# Designing a minibinder for the copper chaperone PCu(A)C

A methionine on one of the target's strands sits in the middle of this site, with another methionine nearby and valines, arginines and loops around it. The target is the copper chaperone PCu(A)C from Steroidobacter denitrificans, possibly just one domain of it, and the binder is a three-helix protein of 78 residues.

Target sequence: MPGCHAGYDDETRILNPRTTATPPDTVVAAAYMDIVSAHGDRLTGASTPAAERVEIHDSRLHNGVARMRPVQDVELASGRRFVFEPGGMHFMIVGLKQPLAANTRIPFILHFEHAGDISVELVVSAAGAGAVPHTHGDSHSPSAGHSH

Starting binder: NEEEELKELTKEFAELIERLKKGELSEEEVEKYLEEGWKRLIKKLKNEKEFSDVAWDAIFAYFMFLNLYEKIKKKKQQ

Predicted structure:
């Protein structure tokens, strides 16, 4: 059996992992990506040190009404691009420990049955964070007069 | 009650999604609805460790509206 993960990285591809910036009091955020498992696998969960937990959610129509429900795992058919997107399967990050700042990255770990744990960085976009400005709090020039 | 308010939020976001698809909302209006919608939603979710199915539906509808707006905004910047 191979003793390194390099061949499995080529067999499991994570594309465009992303999330959105959040206001300071945010308790949830959504994350999206595409996953390709060349030989098939099962996504059994996800986690991030930035939050208390991650849940996988599936959307489905019921009498013309879209509903979102948690699922325990996702089967990834061999060689097919599985899309985690708004309106479909997606990740919900719950219990954020601090706000997600635009134009930053957060660590995100995917748990696969065969591939094991694969770490990616979610790109945090600015769009949709109407209450969270593009702050300079994480820059080299902190603003002490921003809040009193 | 809380459940009815969450169902109303879901319906409101679904209607906003349709209006946005039809080009019936200005950028300023969308951003206002996102801000107001988020405030109403988070008030019902703050300090909750577990969310009901109805709460998850409202969260989902909000993010659907947000992500459609992001898609439209990205196209205009190209």
């Amino acid at each position: 059996m191979p003793g390194c993960h390099a061949g499995y990285d080529d067999e499991t591809r994570i594309l465009n992992p992303r999330t959105t910036a959040t206001p300071p009091d945010t308790v949830v955020a959504a994350a999206y990506m595409d996953i390709v498992s060349a030989h098939g696998d099962r996504l059994t969960g996800a986690s991030t040190p930035a939050a208390e937990r991650v849940e996988i959610h599936d959307s489905r129509l019921h009498n013309g009404v879209a509903r979102m429900r948690p699922v325990q795992d996702v089967e990834l058919a061999s060689g097919r691009r599985f899309v985690f997107e708004p309106g479909g399967m997606h990740f919900m990050i719950v219990g954020l420990k601090q706000p997600l700042a635009a134009n930053t990255r957060i660590p995100f770990i995917l748990h696969f049955e065969h591939a094991g744990d694969i770490s990616v960085e979610l790109v945090v976009s600015a769009a949709g964070a109407g209450a969270v400005p593009h702050t300079h709090g994480d820059s080299h020039s902190p603003s002490a007069g921003h809040s009193h | 009650n809380e459940e009815e308010e969450l169902k109303e939020l879901t319906k409101e976001f679904a209607e906003l999604i349709e209006r946005l698809k039809k080009g019936e909302l200005s950028e300023e209006e969308v951003e206002k609805y996102l801000e107001e919608g988020w405030k109403r939603l988070i008030k019902k979710l703050k300090n909750e460790k577990e969310f009901s199915d109805v709460a998850w539906d409202a969260i989902f509808a909000y993010f659907m509206f947000l992500n459609l707006y992001e898609k439209i905004k990205k196209k205009k910047q190209q």

All structures and outcomes here are model predictions, and none comes from an experiment.

That central methionine is the target's Met68. The binder's third helix lies across it, while the second helix runs past the target's Pro23 to Val28. Each candidate is built on, and compared with, the template, meaning the best design up to that point.

## Tryptophan 56 to threonine, isoleucine 59 to leucine

In the binder's third helix, Trp56 covers the target's His57, Met68 and Met92, and Ile59 also touches Met68. Swapping them for threonine and leucine puts the candidate far behind in the prediction. The model cannot place the binder reliably. Threonine is probably too small to replace the indole ring, though the leucine may contribute.

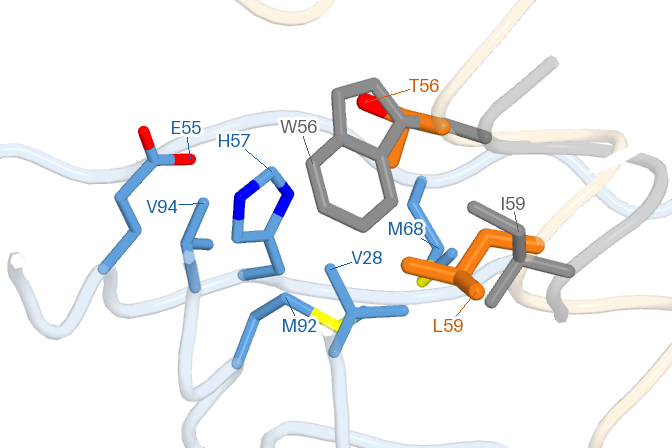
Tryptophan 56 to threonine and isoleucine 59 to leucine near the target's His57, Met68 and Met92, with old side chains gray, new ones orange and target residues blue. Only one of the repeated predictions is pictured each time, with dashes for its possible hydrogen bonds; only those that persist from model to model count as bonds in the text.

## Alanine 14 to valine

Ala14, in the binder's first helix, has no consistent target contact. With valine there, the candidate comes out ahead in the prediction and becomes the template. The valine reaches the target's Leu61 and Gly64, and the binder's Ile17 now meets Leu61 too. The extra methyl groups seem to bring this helix into the interface.

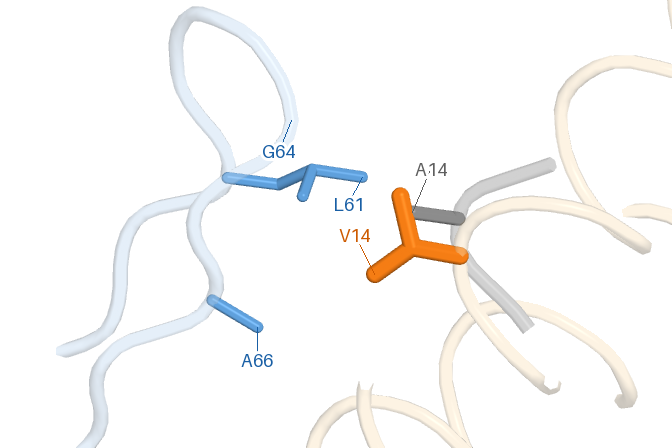
Alanine 14 to valine, with the target's Leu61, Gly64 and Ala66.

## Leucine 45 to tryptophan, lysine 49 to arginine, phenylalanine 60 to tyrosine

The binder's Leu45, in the second helix, grazes the target's Val27, and its loop residue Lys49 makes a backbone hydrogen bond to the target's Arg53. In the third helix, Phe60 lies against target residues including Ser59 to Leu61 and Ala66 to Met68.

This combination comes out behind in the prediction. The tryptophan still only grazes Val27, the arginine adds a salt bridge to the target's Glu52, and the tyrosine hydrogen-bonds to the backbone of Leu61 but leaves the target's His90. New polar bonds may not repay the cost of shedding water, but no single cause stands out.

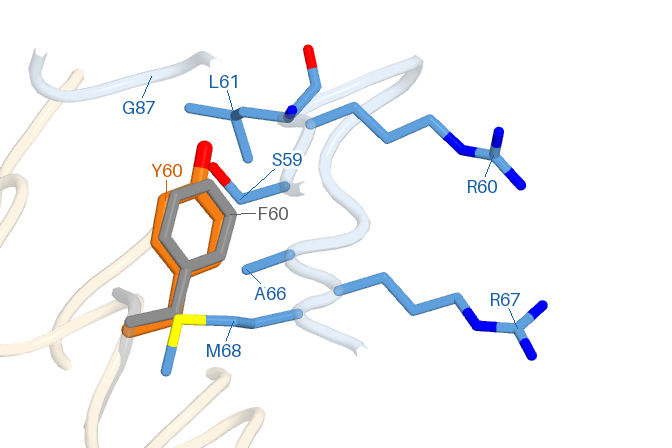
Phenylalanine 60 to tyrosine, with the target's Ser59 to Leu61 and Ala66 to Met68.

## Glutamate 35 to arginine, methionine 64 to phenylalanine

Glu35 in the binder's second helix brushes the target's Ala131, while Met64 in the third rests on the target's Pro86 and Gly87. The prediction puts this pair ahead, and both substitutions are carried forward. The arginine touches the target's Gly130. The phenylalanine keeps the methionine's partners and adds the target's Leu61, plausibly because a broad ring spans those loops better.

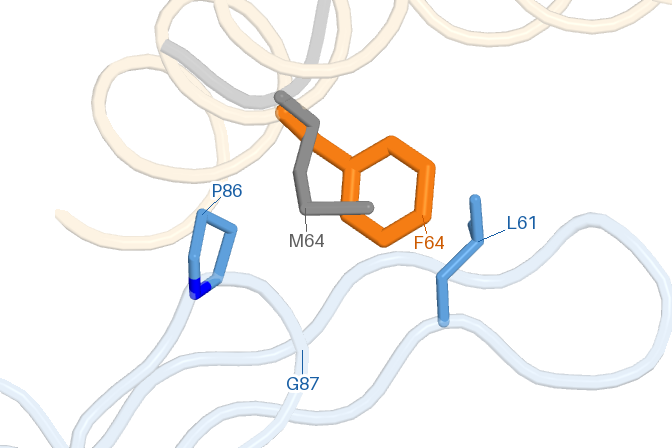
Methionine 64 to phenylalanine, with the target's Leu61, Pro86 and Gly87.

## Glutamate 70 to tyrosine, glutamine 77 to methionine

Late in the binder's third helix, Glu70 touches the target's Ala127, and Gln77 has no regular partner. The candidate comes out level, so the template stays. Tyrosine still meets Ala127 and methionine finds nothing, suggesting little to gain from greasier side chains at this edge.

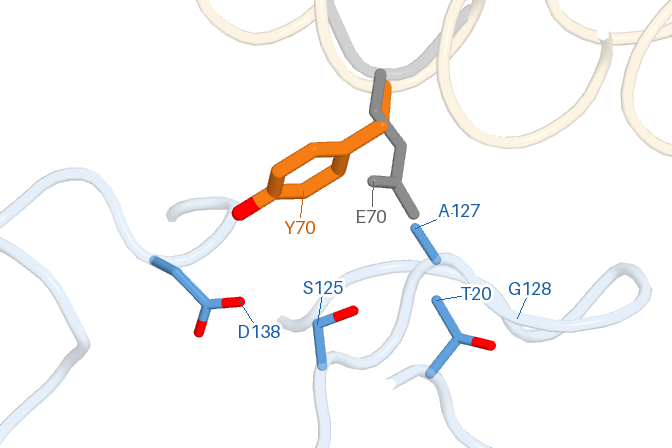
Glutamate 70 to tyrosine, with the target's Ser125, Ala127 and Gly128.

## Tryptophan 56 to glutamine, isoleucine 59 to valine

The binder's Trp56 spans the target's His57, Met68 and Met92, with Ile59 beside it on Met68. With glutamine and valine, the design falls far behind in the prediction. Glutamine keeps His57 and Met68 but loses Met92, and valine trades Met68 for Met92. The binder's Phe51 moves onto the tryptophan's former partners, apparently without making up for it. As with threonine, a smaller polar residue seems a poor cover for these methionines, although position 59 changes both times.

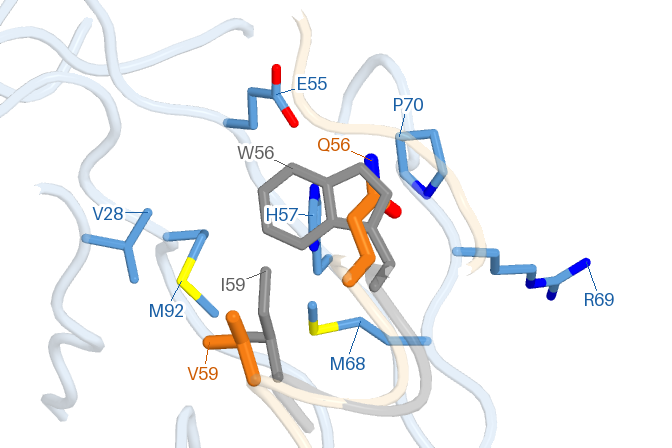
Tryptophan 56 to glutamine and isoleucine 59 to valine, with the target's His57, Met68 and Met92.

## Aspartate 53 to tyrosine, phenylalanine 60 to tryptophan

Asp53, early in the binder's third helix, forms a salt bridge with the target's Arg69, and Phe60 sits against the target's Ser59 to Leu61, Ala66 to Met68 and Gly87. The result is far behind the template. Tyrosine touches Arg69 without a charge to pair with it. Tryptophan hydrogen-bonds to the target's Ser59 and Pro86 backbone, but the binder shifts, and its Ile17 and Phe64 leave Leu61. Lost charge pairing, crowding or both could be responsible.

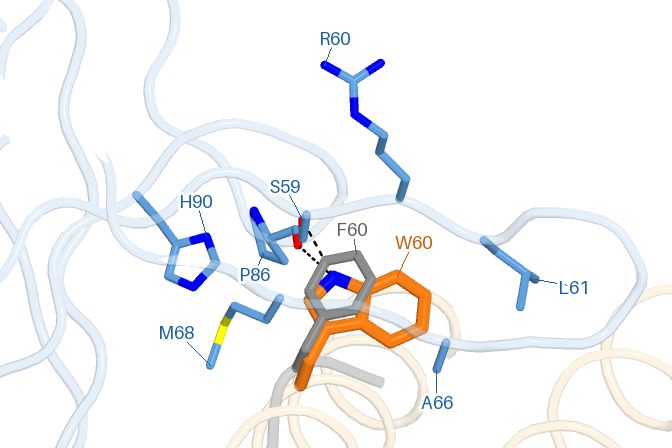
Phenylalanine 60 to tryptophan, with the target's Ser59, Leu61, Met68 and Pro86.

## Isoleucine 42 to methionine

Ile42, in the binder's second helix, touches the target's Asp25. Methionine comes out even in the prediction and is not adopted here. It contacts the target's Val27 instead, an exchange of partners that seems to bring no net gain.

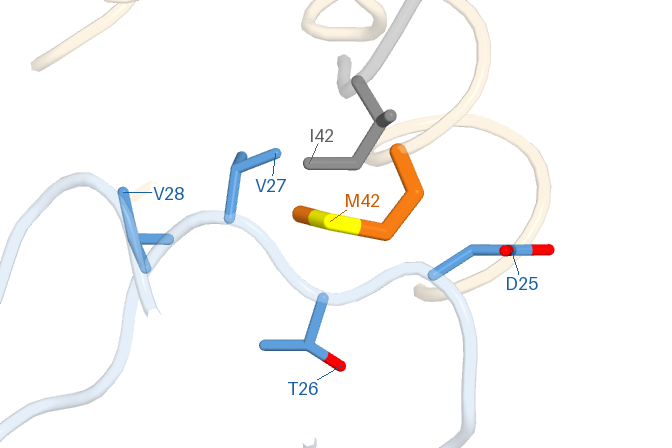
Isoleucine 42 to methionine, with the target's Asp25 to Val28.

## Arginine 35 to lysine

The binder's Arg35 lies against the target's Gly130. Lysine leaves the prediction about unchanged, and the template stands. The lysine has no lasting contact, so touching Gly130 probably matters little. This hints that Phe64 supplied the earlier gain, although the positive charge at 35 could also count.

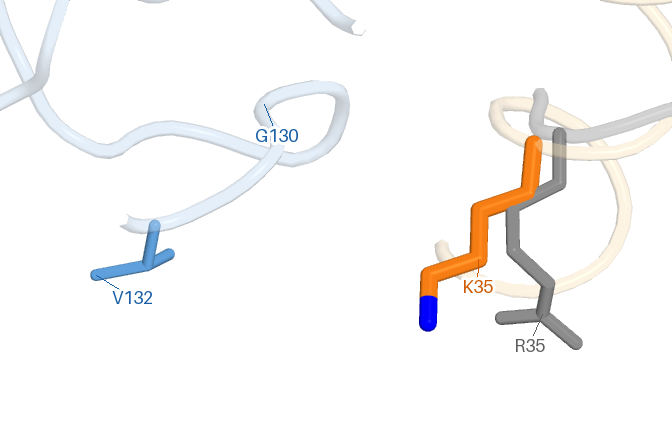
Arginine 35 to lysine, with the target's Gly130 and Val132.

## Phenylalanine 60 to alanine, phenylalanine 63 to leucine, glutamate 70 to serine

All three sit in the binder's third helix. Phe60 covers its broad patch beside the target's Met68, Phe63 rests on the target's Ala29, Ala30 and Met92, and Glu70 touches the target's Ala127. The candidate ends up behind in the prediction. Alanine retains only Met68, leucine loses Ala29, and serine just brushes the target's Gly128. Shrinking all three may give up too much surface, but their separate effects are unknown.

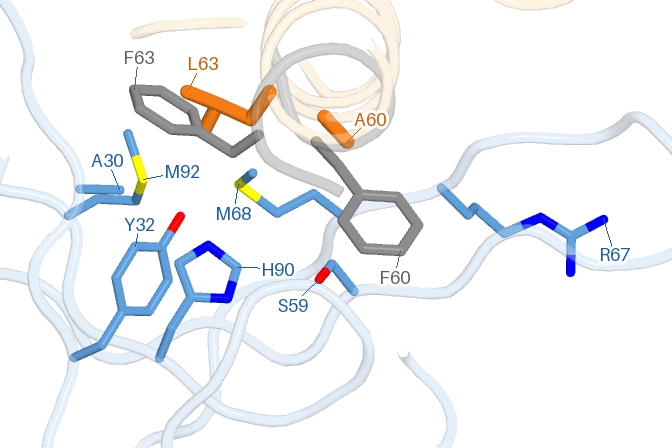
Phenylalanine 60 to alanine and phenylalanine 63 to leucine, with the target's Ala30, Met68 and Met92.

## Isoleucine 42 to methionine, isoleucine 59 to valine, phenylalanine 60 to alanine

The binder's Ile42 touches the target's Asp25, Ile59 touches the target's Met68, and Phe60 spreads from Met68 to the target's Ser59 and Gly87. Together the substitutions come out ahead in the prediction, giving a new template.

The binder settles in a different position. Methionine lies along the target's Thr26 to Val28, valine keeps Met68, and alanine fits against the target's Ala66 to Met68. The binder's Trp38 gains a hydrogen bond to Thr26. Smaller side chains may let the helices seat better, but each substitution has already appeared in a level or losing candidate, so the credit belongs to the combination.

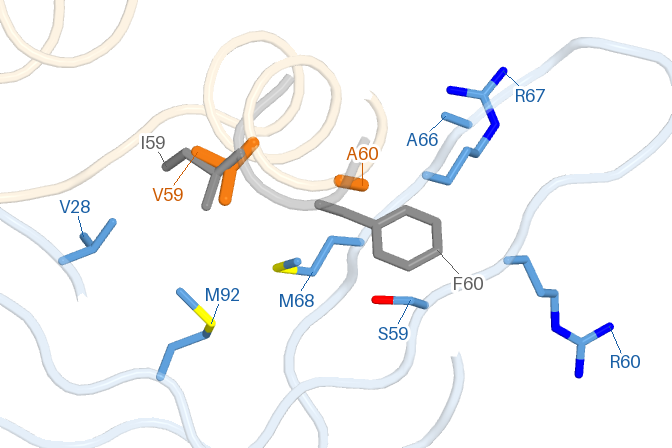
Phenylalanine 60 to alanine and isoleucine 59 to valine, with the target's Ala66, Arg67 and Met68.

## Valine 14 to alanine, valine 59 to proline

The binder's Val14 meets the target's Gly64, and its Val59 meets the target's Met68. This candidate lands far behind, with no dependable predicted placement. Proline lacks the backbone NH that a helix needs and probably distorts the third helix, while alanine undoes an earlier gain.

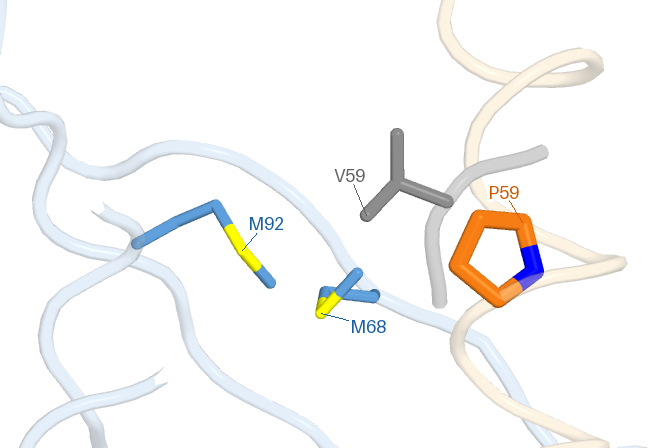
Valine 59 to proline, with the target's Met68 and Met92.

## Phenylalanine 51 to tyrosine, tyrosine 62 to leucine

Phe51, in the loop before the binder's third helix, contacts the target's Val28 and Val94. Tyr62, within that helix, touches the target's Ala129 and hydrogen-bonds to the Gly130 backbone. The pair comes out ahead in the prediction and enters the template.

Tyr51 keeps both valines, while Leu62 has no stable target contact. As the binder shifts, its Leu45 gains the target's Val27, its Phe63 gains Met92, and its Glu70 hydrogen-bonds to the target's Gly128 backbone. The benefit may lie in this repositioning, which cannot be assigned to either substitution.

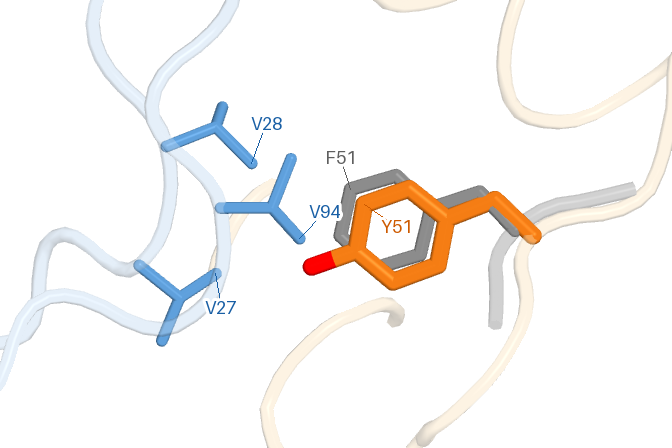
Phenylalanine 51 to tyrosine, with the target's Val27, Val28 and Val94.

## Isoleucine 17 to valine, tryptophan 38 to phenylalanine, methionine 42 to phenylalanine

Ile17 in the binder's first helix touches the target's Leu61. In the second, Trp38 rests on the target's Pro23 and hydrogen-bonds to Thr26, and Met42 follows Thr26 to Val28. In the prediction, this set comes out far behind. Val17 and Phe42 keep their positions' partners, but Phe38 loses Pro23 and, lacking the indole NH, the hydrogen bond. That loss is a plausible cause, though a rigid ring at 42 could also disturb the fit.

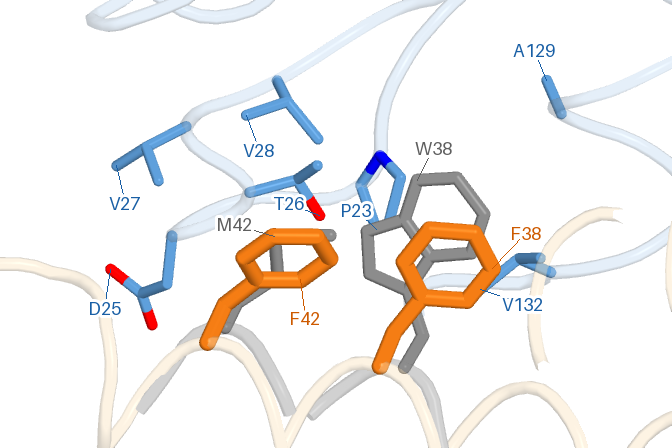
Methionine 42 to phenylalanine and tryptophan 38 to phenylalanine, with the target's Pro23 and Thr26 to Val28.

## Aspartate 57 to leucine

Asp57, in the binder's third helix, touches the target's Arg67 and forms a salt bridge with Arg69. Leucine comes out behind in the prediction. It contacts the target's Ala66 and Arg67, but the binder moves, and neither this position nor the binder's Asp53 pairs with Arg69 any longer. With only one residue changed, this is good evidence that the model favors a negative charge here.

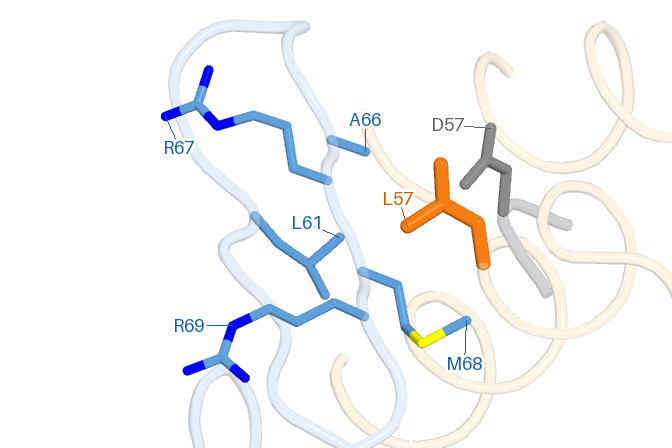
Aspartate 57 to leucine, with the target's Ala66, Arg67 and Arg69.

## Valine 14 to isoleucine, phenylalanine 63 to tryptophan

The binder's Val14 touches the target's Gly64, and its Phe63 covers the target's Ala29, Ala30 and Met92. The prediction is a tie, which leaves the template in place. Isoleucine keeps Gly64, and tryptophan exchanges Met92 for the target's Val28. Both positions appear to tolerate a larger relative, unless their effects cancel.

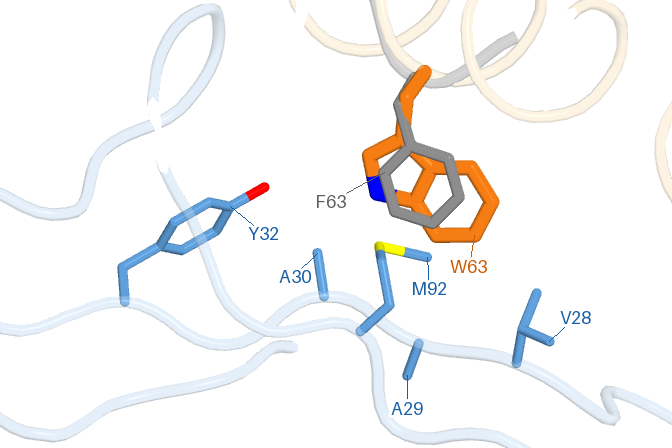
Phenylalanine 63 to tryptophan, with the target's Val28 to Ala30 and Met92.

## Leucine 34 to alanine, alanine 60 to proline

Leu34 in the binder's second helix makes no regular target contact, whereas Ala60 sits against the target's Ala66 to Met68. The candidate comes out far behind, and the model is unsure where the binder goes. A mid-helix proline is again the likely problem, though losing the leucine might also weaken the binder's own fold.

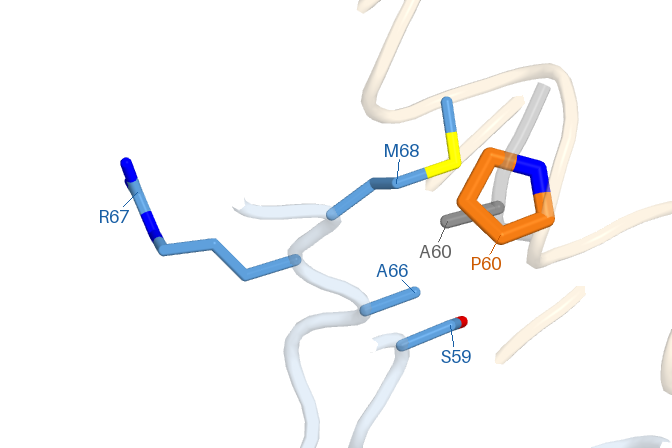
Alanine 60 to proline, with the target's Ala66, Arg67 and Met68.

## Phenylalanine 63 to isoleucine

The ring of the binder's Phe63 lies over the target's Ala29, Ala30 and Met92. Isoleucine puts the design behind in the prediction. It keeps only Met92, and the binder shifts, its Leu45 leaving the target's Val27. The low surface formed by the alanines seems to suit a flat ring, which fits the tie with tryptophan and the loss by the candidate carrying leucine.

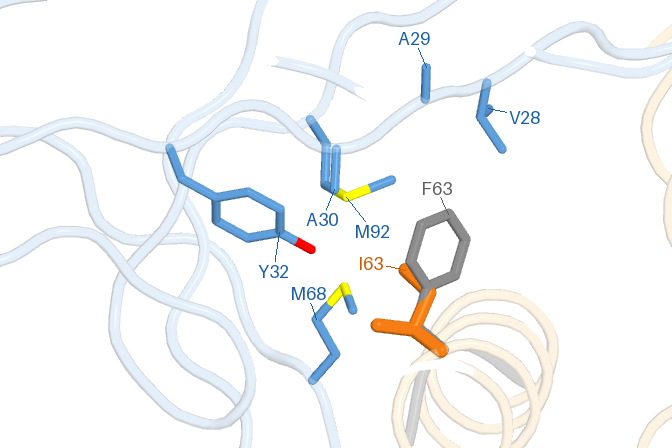
Phenylalanine 63 to isoleucine, with the target's Ala29, Ala30 and Met92.

## Lysine 49 to leucine, aspartate 57 to threonine

The binder's Lys49 makes a backbone hydrogen bond to the target's Arg53, while its Asp57 touches the target's Arg67 and pairs with Arg69. This candidate comes out far behind in the prediction. Leucine preserves the backbone bond, but threonine only skims the target's Ala66, and the salt bridges to Arg69 from positions 53 and 57 both disappear. This echoes leucine at 57, though the change at 49 may add to the loss.

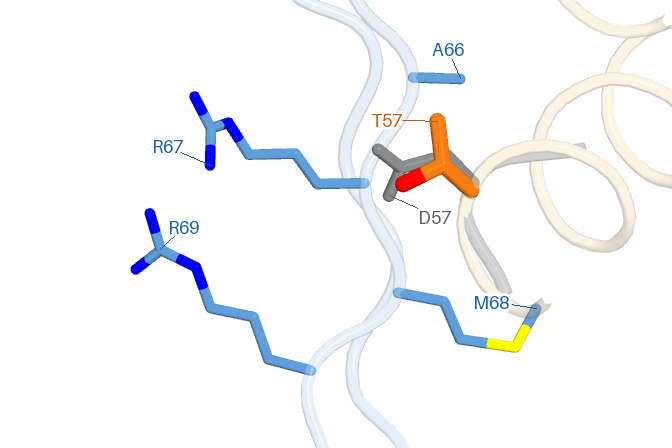
Aspartate 57 to threonine, with the target's Ala66, Arg67 and Arg69.

## The resulting design

The best design is the template established by phenylalanine 51 to tyrosine and tyrosine 62 to leucine. It also carries Val14, Arg35, Met42, Val59, Ala60 and Phe64. It comes out far ahead of the starting binder in the prediction, with a confidently modelled interface.

Final binder: NEEEELKELTKEFVELIERLKKGELSEEEVEKYLREGWKRLMKKLKNEKEYSDVAWDAVAALFFFLNLYEKIKKKKQQ

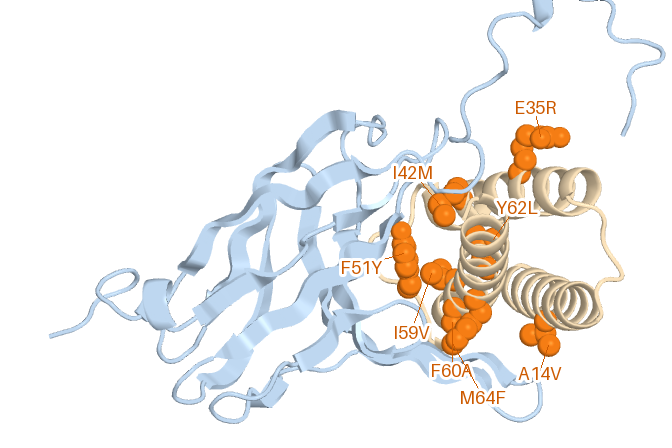
The final complex, with the target pale blue, the binder pale orange and side chains that differ from the start as orange spheres.

## What the predictions favor against this target

The predictions favor a third helix with aromatic side chains on the target's hydrophobic surface: Trp56 over His57, Met68 and Met92, a ring at 63 over Ala29 and Ala30, and Phe64 reaching Leu61 and Gly87. Between them, the binder's small Val59 and Ala60 suit Met68 when combined with Met42. Next to this patch, aspartates at binder positions 53 and 57 pair with the target's Arg69, with the clearest evidence for 57.

Around that core, the favored binder has a branched hydrophobic residue at 14 facing the target's Gly64, Trp38 and Met42 along the target's Pro23 to Val28, and a ring at 51 on the target's Val28 and Val94.

The changes to avoid, going by the predictions, are proline within the third helix, smaller polar residues at 56, aliphatic residues at 63 and removal of the charges facing Arg69. Candidates that enlarge position 60 or replace Trp38 also fall behind, always alongside other substitutions. Extra contacts alone are a poor guide, since several candidates gain hydrogen bonds or salt bridges and still come out behind.